Student: How can a binder cover exposed hydrophobic side chains while also satisfying the charges and backbone groups among them? That is the problem at this site on ribosome-binding factor A from a Gemmatimonadota bacterium.

The target is: MPHRYRRADRVDALLKQEIARVMREEVKDPRVGFATVMDVASSPDLRHARIYVSVMGTETEKEETLSALRSASGFVRARVGEEITLKHLPELHFELDRSLEKAARIDAILGGRRTPDPSEE

The starting nanobody, numbered sequentially along its chain, is: QVQLQESGGGLVQAGGSLRLSCAASGRTSSLIAMGWFRQAPGKEREFVATVNVKKDSTVYADFVKGRFTLSRDNAKNMVYLQMNSLKPEDTAVYYCGAARSVTFVLYAQAYDYWGQGTQVTVSS

A model of the two together, with the target as the first chain:
Amino acid sequence: MPHRYRRADRVDALLKQEIARVMREEVKDPRVGFATVMDVASSPDLRHARIYVSVMGTETEKEETLSALRSASGFVRARVGEEITLKHLPELHFELDRSLEKAARIDAILGGRRTPDPSEE
Amino acid sequence: QVQLQESGGGLVQAGGSLRLSCAASGRTSSLIAMGWFRQAPGKEREFVATVNVKKDSTVYADFVKGRFTLSRDNAKNMVYLQMNSLKPEDTAVYYCGAARSVTFVLYAQAYDYWGQGTQVTVSS
Repeated sequence: MPHRYRRADRVDALLKQEIARVMREEVKDPRVGFATVMDVASSPDLRHARIYVSVMGTETEKEETLSALRSASGFVRARVGEEITLKHLPELHFELDRSLEKAARIDAILGGRRTPDPSEE
Repeated sequence: QVQLQESGGGLVQAGGSLRLSCAASGRTSSLIAMGWFRQAPGKEREFVATVNVKKDSTVYADFVKGRFTLSRDNAKNMVYLQMNSLKPEDTAVYYCGAARSVTFVLYAQAYDYWGQGTQVTVSS
């Protein structure tokens, strides 16, 4: 998309980077499983940001991970705010990302836990 | 703090098998994930497989496609990578990594400790 690179896209990239750092380094909830931030989509006014997370595991593990991240959203937001200079820091809404189950794979996910390609080389 | 030692690399013909081992020593109680990455010359480290050492759950890179199996010895903070049906494309230095978190384990940056690597060479 030739006009995809906007200020919101730049803010989304910064948010993704800092959210990833906080999740990796500072979120301690043992309910969090193998989770990776796939995308961040902020609203144009930066009041809200959706955080799409891919989670590897059973459906129960996915639900537990998402619940833990949602419970931690205020903590994550506060920690991100210490590193990013924005006039308004968005509220964070964690959503399960299932787009990789429908699209071409990327190197961030999909080991062999779900219906893997049975023709492993 | 934590030391990782890989072993089991070597030269093998295509279609063959190797078993890699990684032993963690030191202050291992904080470790949550242990896994394997590989690096071919001129490329970045590429995720292979990781296990959550507290829950015994495992994730694999797509290219593994059931050829590799990650297992561990609960008592010894050891992980093993059984590599079957090896291809020339699997040729790389294999690194053991350990992390204090299970998030972002598909990325090398998530790992706090690394071994020195073991060479795997698959000839045609």

Tutor: The structures and outcomes here are all computed, with no experiments behind them. At the start, binder T50, N52 and V59 in CDR2 join V102 and V105 in CDR3 around target F34. Binder F104 forms a backbone hydrogen bond with target A35.

Student: If we make V59I, do we lose affinity?

Tutor: No, predicted affinity rises sharply, making this the running best. Both side chains rest against target F34 and M56. Isoleucine's extra carbon may fill that hydrophobic patch better, though the pose also shifts, bringing binder F104 against target R24.

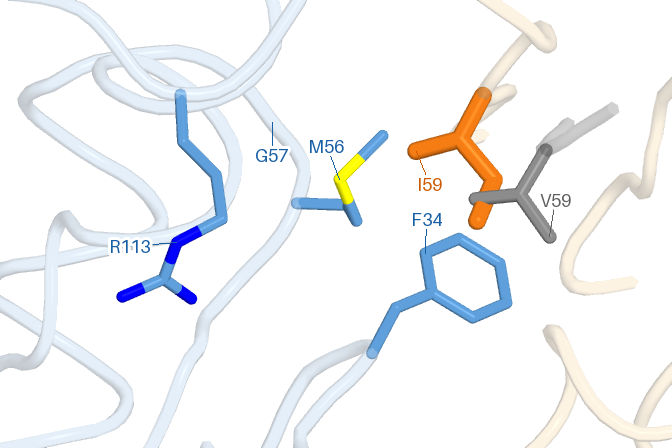
V59I is shown near target F34 and M56, with the old side chain gray, the new one orange and target residues blue. Each close-up shows one of several predicted models, with close polar atoms joined by dashes; the text counts only contacts that most of the models share.

Student: What does V105F do to affinity?

Tutor: It is predicted to lower it greatly, so valine stays. Binder V105 lies against target F34, whereas the variant has no reliable docked arrangement. The ring may be too bulky there.

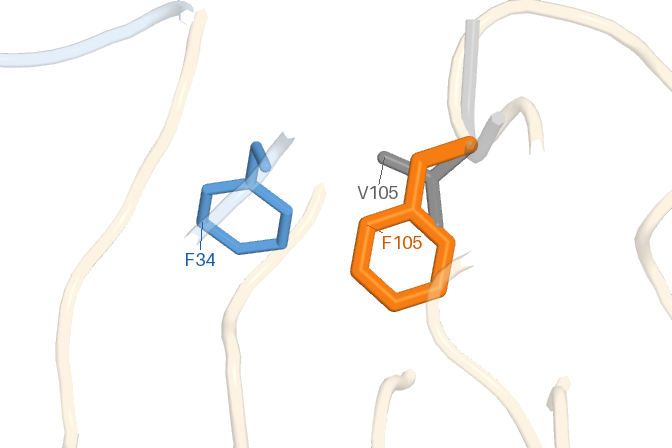
V105F is shown by target F34, with the variant laid onto the earlier pose.

Student: Would a variant with F104E, Y107F and A110V bind better or worse than the running best?

Tutor: Better, by prediction, and all three CDR3 edits carry forward. Binder E104 keeps the backbone bond to target A35 and adds a hydrogen bond to the backbone of target V37. Binder F107 touches target T36 as tyrosine does, and V110 reaches target R24, where alanine has no steady contact. The pose moves too, and no single edit can take the credit.

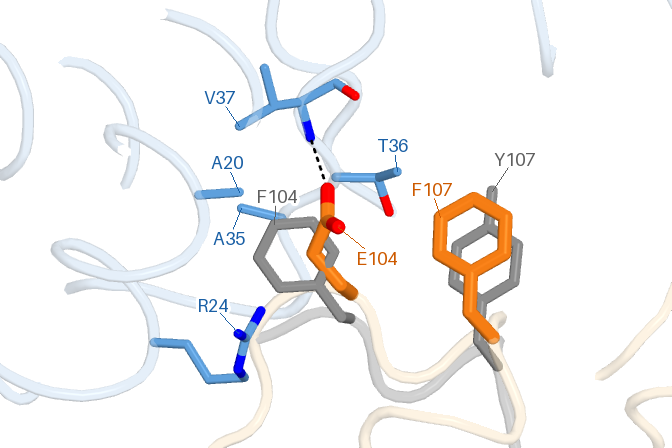
F104E and Y107F are shown with target R24, A35, T36 and V37.

Student: Tell me whether S57G leaves binding better or worse.

Tutor: Worse in the model, so serine stays. This CDR2 residue only grazes target F34 and E61, and glycine grazes just F34 in a shifted pose. Such faint contacts explain little; glycine may loosen the loop.

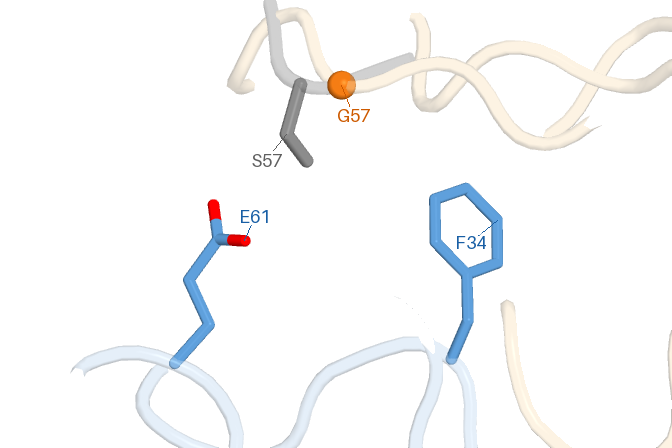
S57G is shown near target F34 and E61.

Student: Does combining I59K, S101L and E104D compromise binding?

Tutor: Yes, predicted binding suffers badly, and the edits are dropped. No convincing complex emerges. Lysine brings charge to the contact with target F34 and M56, leucine replaces a serine that hydrogen-bonds to target R24's backbone, and aspartate shortens the reach toward target V37. Any of these could be responsible.

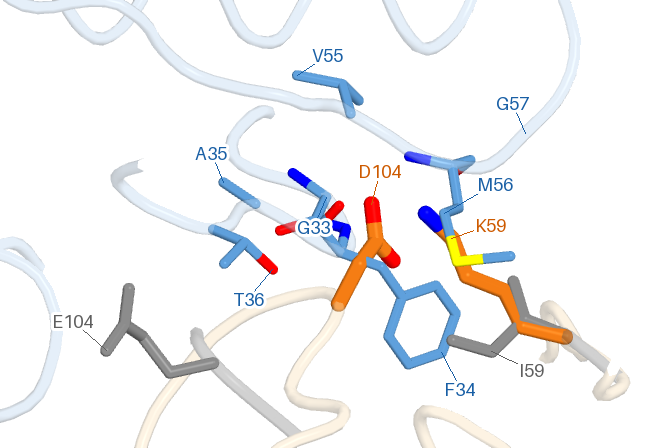
E104D and I59K are laid onto the earlier pose near target F34, A35, T36 and M56.

Student: If we make T50V, do we lose affinity?

Tutor: No, we gain predicted affinity and a new running best. Both residues sit against target F34. Swapping a hydroxyl for a methyl keeps the shape and probably suits the nonpolar ring better.

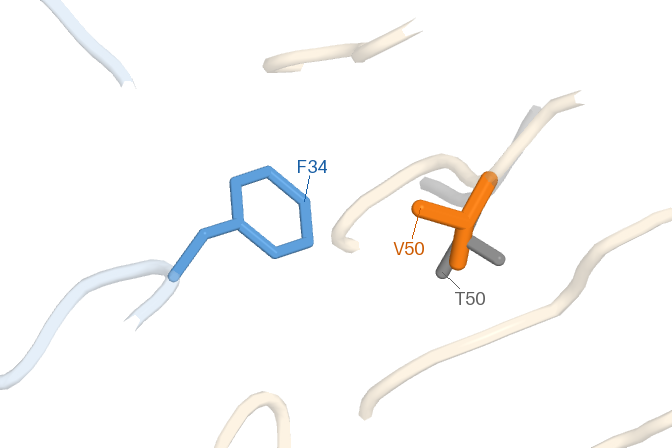
T50V is shown beside target F34.

Student: What does N52S do to affinity?

Tutor: Computed affinity falls steeply, so asparagine stays. Serine still contacts target F34, but binder K55 loses its hydrogen bond to the backbone of target P30. Asparagine may help hold this stretch of CDR2 in position.

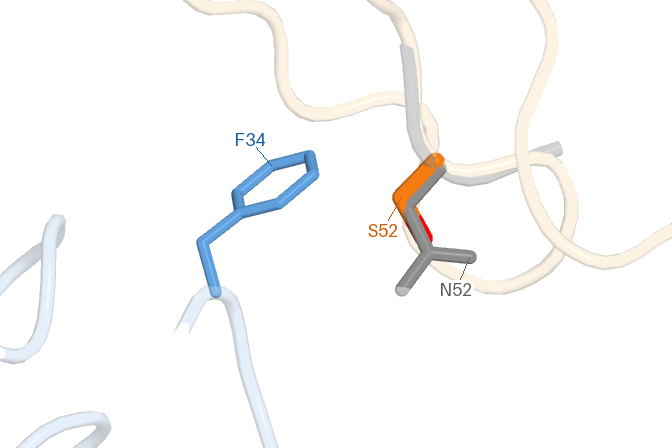
N52S is shown beside target F34.

Student: Would T103H bind better or worse than the running best?

Tutor: Far worse, by prediction, and it is set aside. Binder T103 in CDR3 nestles against target M23 and R24, while the histidine variant cannot be placed with confidence. Its ring may not fit.

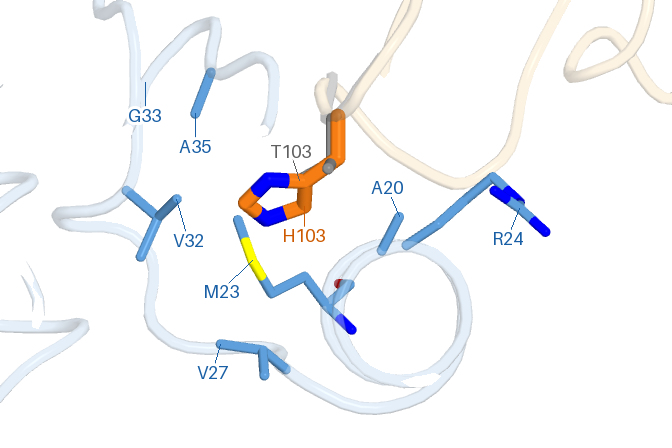
T103H is shown near target M23, R24 and V32.

Student: Tell me whether I59F with V110W leaves binding better or worse.

Tutor: Much worse in the model, so neither is kept. The larger rings retain the same target partners: F34 and M56 for binder position 59, R24 for position 110. However, binder framework residues F47 and D62 lose contacts with target A104, R105 and I106. Added bulk at either position might disturb that part of the interface.

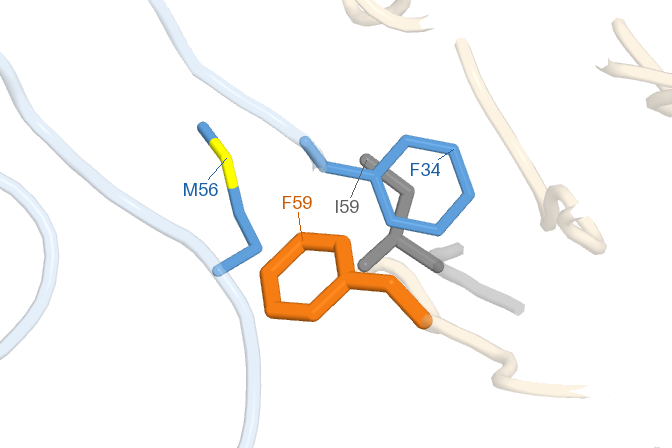
I59F is shown with target F34 and M56.

Student: Does L106W compromise binding?

Tutor: Yes, the expected loss is large, and leucine stays. Binder L106 in CDR3 meets I106, I109 and L110 on a target helix. Tryptophan also reaches target F34, A35, T36 and M56, and binder E104 gains a salt bridge to target R24. Yet E104 leaves target A20, and binder F107 leaves target T36. The indole may be crowding its neighbours, so touching more need not mean fitting better.

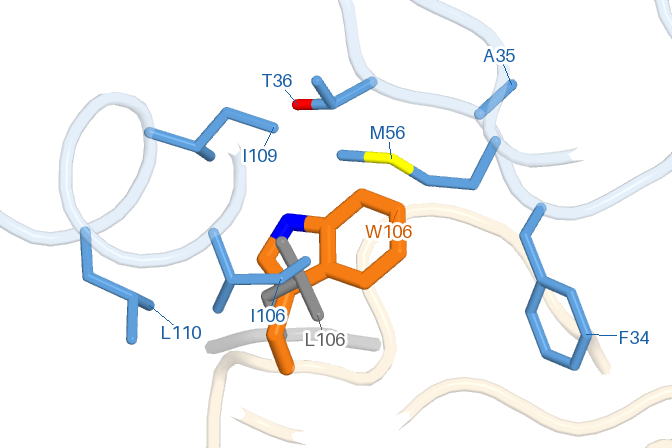
L106W is shown among target F34, T36, M56, I106, I109 and L110.

Student: If we make N52G, do we lose affinity?

Tutor: Yes, predicted affinity drops heavily, so asparagine remains. Glycine only brushes target F34 and M56, the pose shifts, and binder L106 parts from target L110. As with serine, binder K55 loses its bond to target P30, which supports a role for N52 in organising the loop.

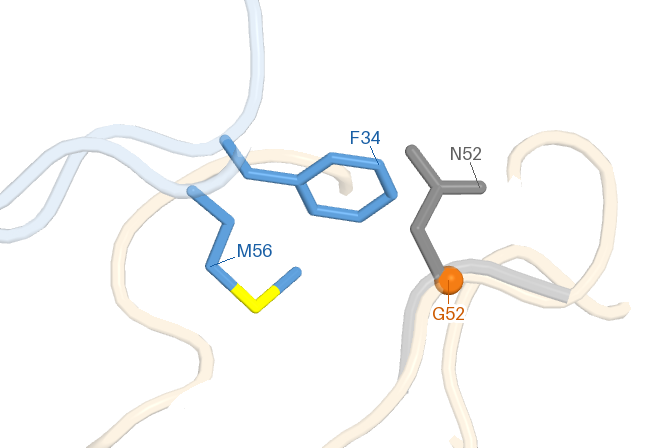
N52G is shown near target F34 and M56, with the old binder laid onto the new pose.

Student: What do V102T and V110Y together do to affinity?

Tutor: They raise predicted affinity and join the running best. Binder T102 keeps valine's contacts with target G33 and F34 while adding hydrogen bonds to the target backbone at V32 and G33. Binder Y110 lies against target R24, as valine does. Salt bridges appear from binder K55 to target E64 and from binder E104 to target R24, while E104 leaves target A20. Threonine's hydroxyl plausibly helps, but the two edits cannot be separated.

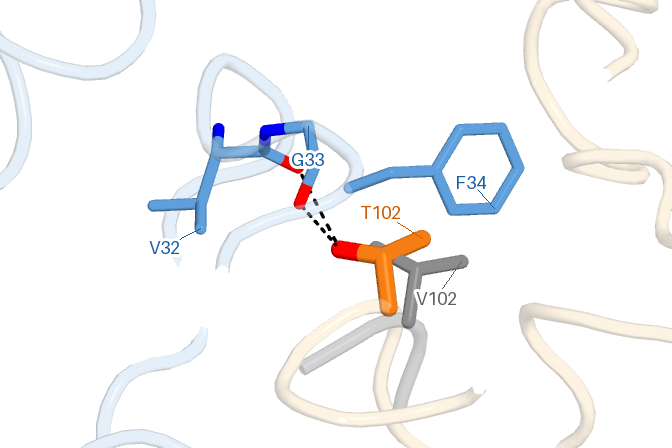
V102T is shown with target V32, G33 and F34.

Student: Would L106I bind better or worse than the running best?

Tutor: Neither; predicted binding is about the same, and leucine is retained. Isoleucine keeps contact with target I109 and L110 but misses target I106. A similarly sized hydrophobic residue seems sufficient.

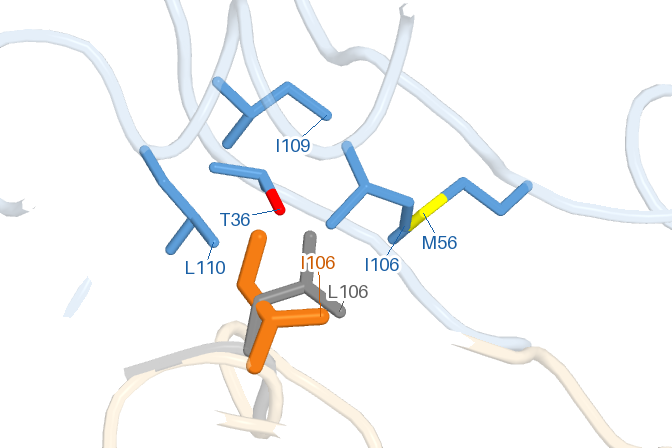
Binder L106I is shown near target I106, I109 and L110.

Student: Tell me whether T58S, L106M and Y110Q together leave binding better or worse.

Tutor: Far worse, as modelled, so none carries forward. Binder position 58 in CDR2 only skims target F34 either way. Binder Q110 adds a hydrogen bond to target R24, but M106 has no steady contact. The pose shifts, and binder F47 and D62 lose contacts around target A104 and I106. Losing hold of that helix may be the cost, though no edit is isolated.

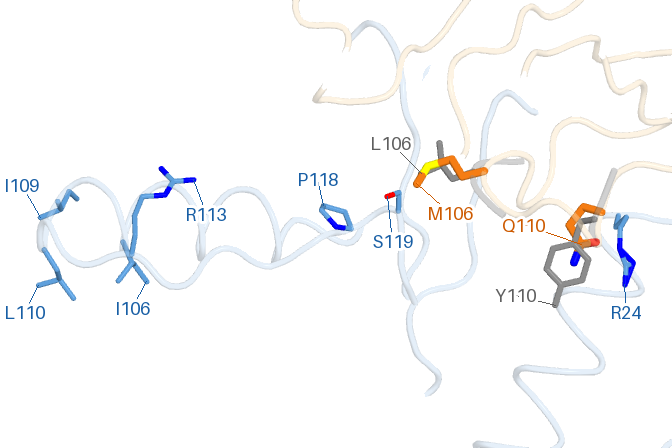
L106M and Y110Q are shown with target R24, I106, I109 and L110.

Student: Does E104Q compromise binding?

Tutor: Yes, severely in the prediction, so glutamate stays. Glutamine preserves the hydrogen bonds to target A35 and V37 but loses the salt bridges to target R24 and R113. Binder K55 and D62 also lose contacts, although binder S57 gains a hydrogen bond to target E61. Since the shape hardly changes, the negative charge probably matters.

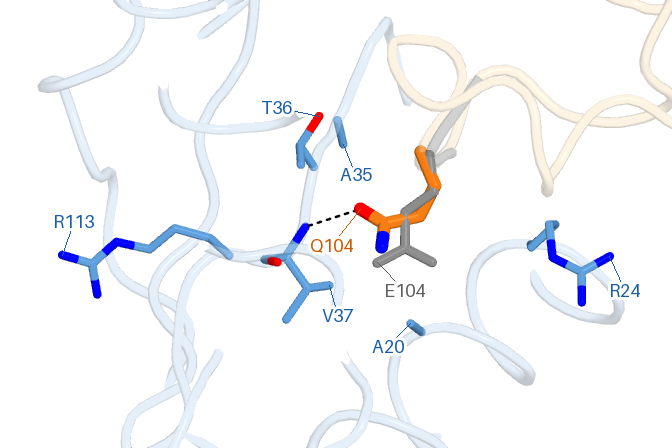
E104Q is shown with target R24, A35, V37 and R113.

Student: Which design is best overall?

Tutor: The one carrying T50V, V59I, V102T, F104E, Y107F and A110Y. It has a confidently modelled interface and is predicted to bind far better than the start.

Its sequence is: QVQLQESGGGLVQAGGSLRLSCAASGRTSSLIAMGWFRQAPGKEREFVAVVNVKKDSTIYADFVKGRFTLSRDNAKNMVYLQMNSLKPEDTAVYYCGAARSTTEVLFAQYYDYWGQGTQVTVSS

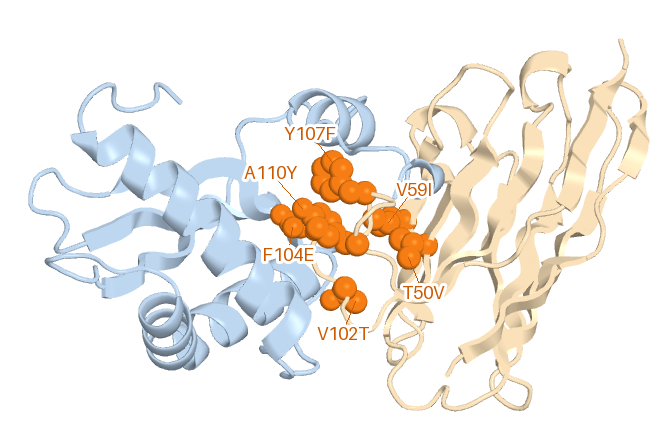
The final complex shows the target in pale blue, the binder in pale orange and the changed side chains as orange spheres.

Student: What does this target want from a binder?

Tutor: The predictions favor compact hydrophobic side chains at binder positions 50, 59 and 105 around target F34, and leucine or isoleucine at binder position 106 against the helix. They also favor well-placed polar groups: binder E104 between target R24 and R113, and binder N52, which seems to support K55. Binder T102, F107 and Y110 fit the best design, though each arrives alongside other edits.

They argue against rings at binder positions 103, 105 and 106, glycine at 52 or 57, serine at 52, and swapping glutamate for glutamine at 104. Several poor variants also lose the framework contacts of binder F47 or D62, so those look worth preserving.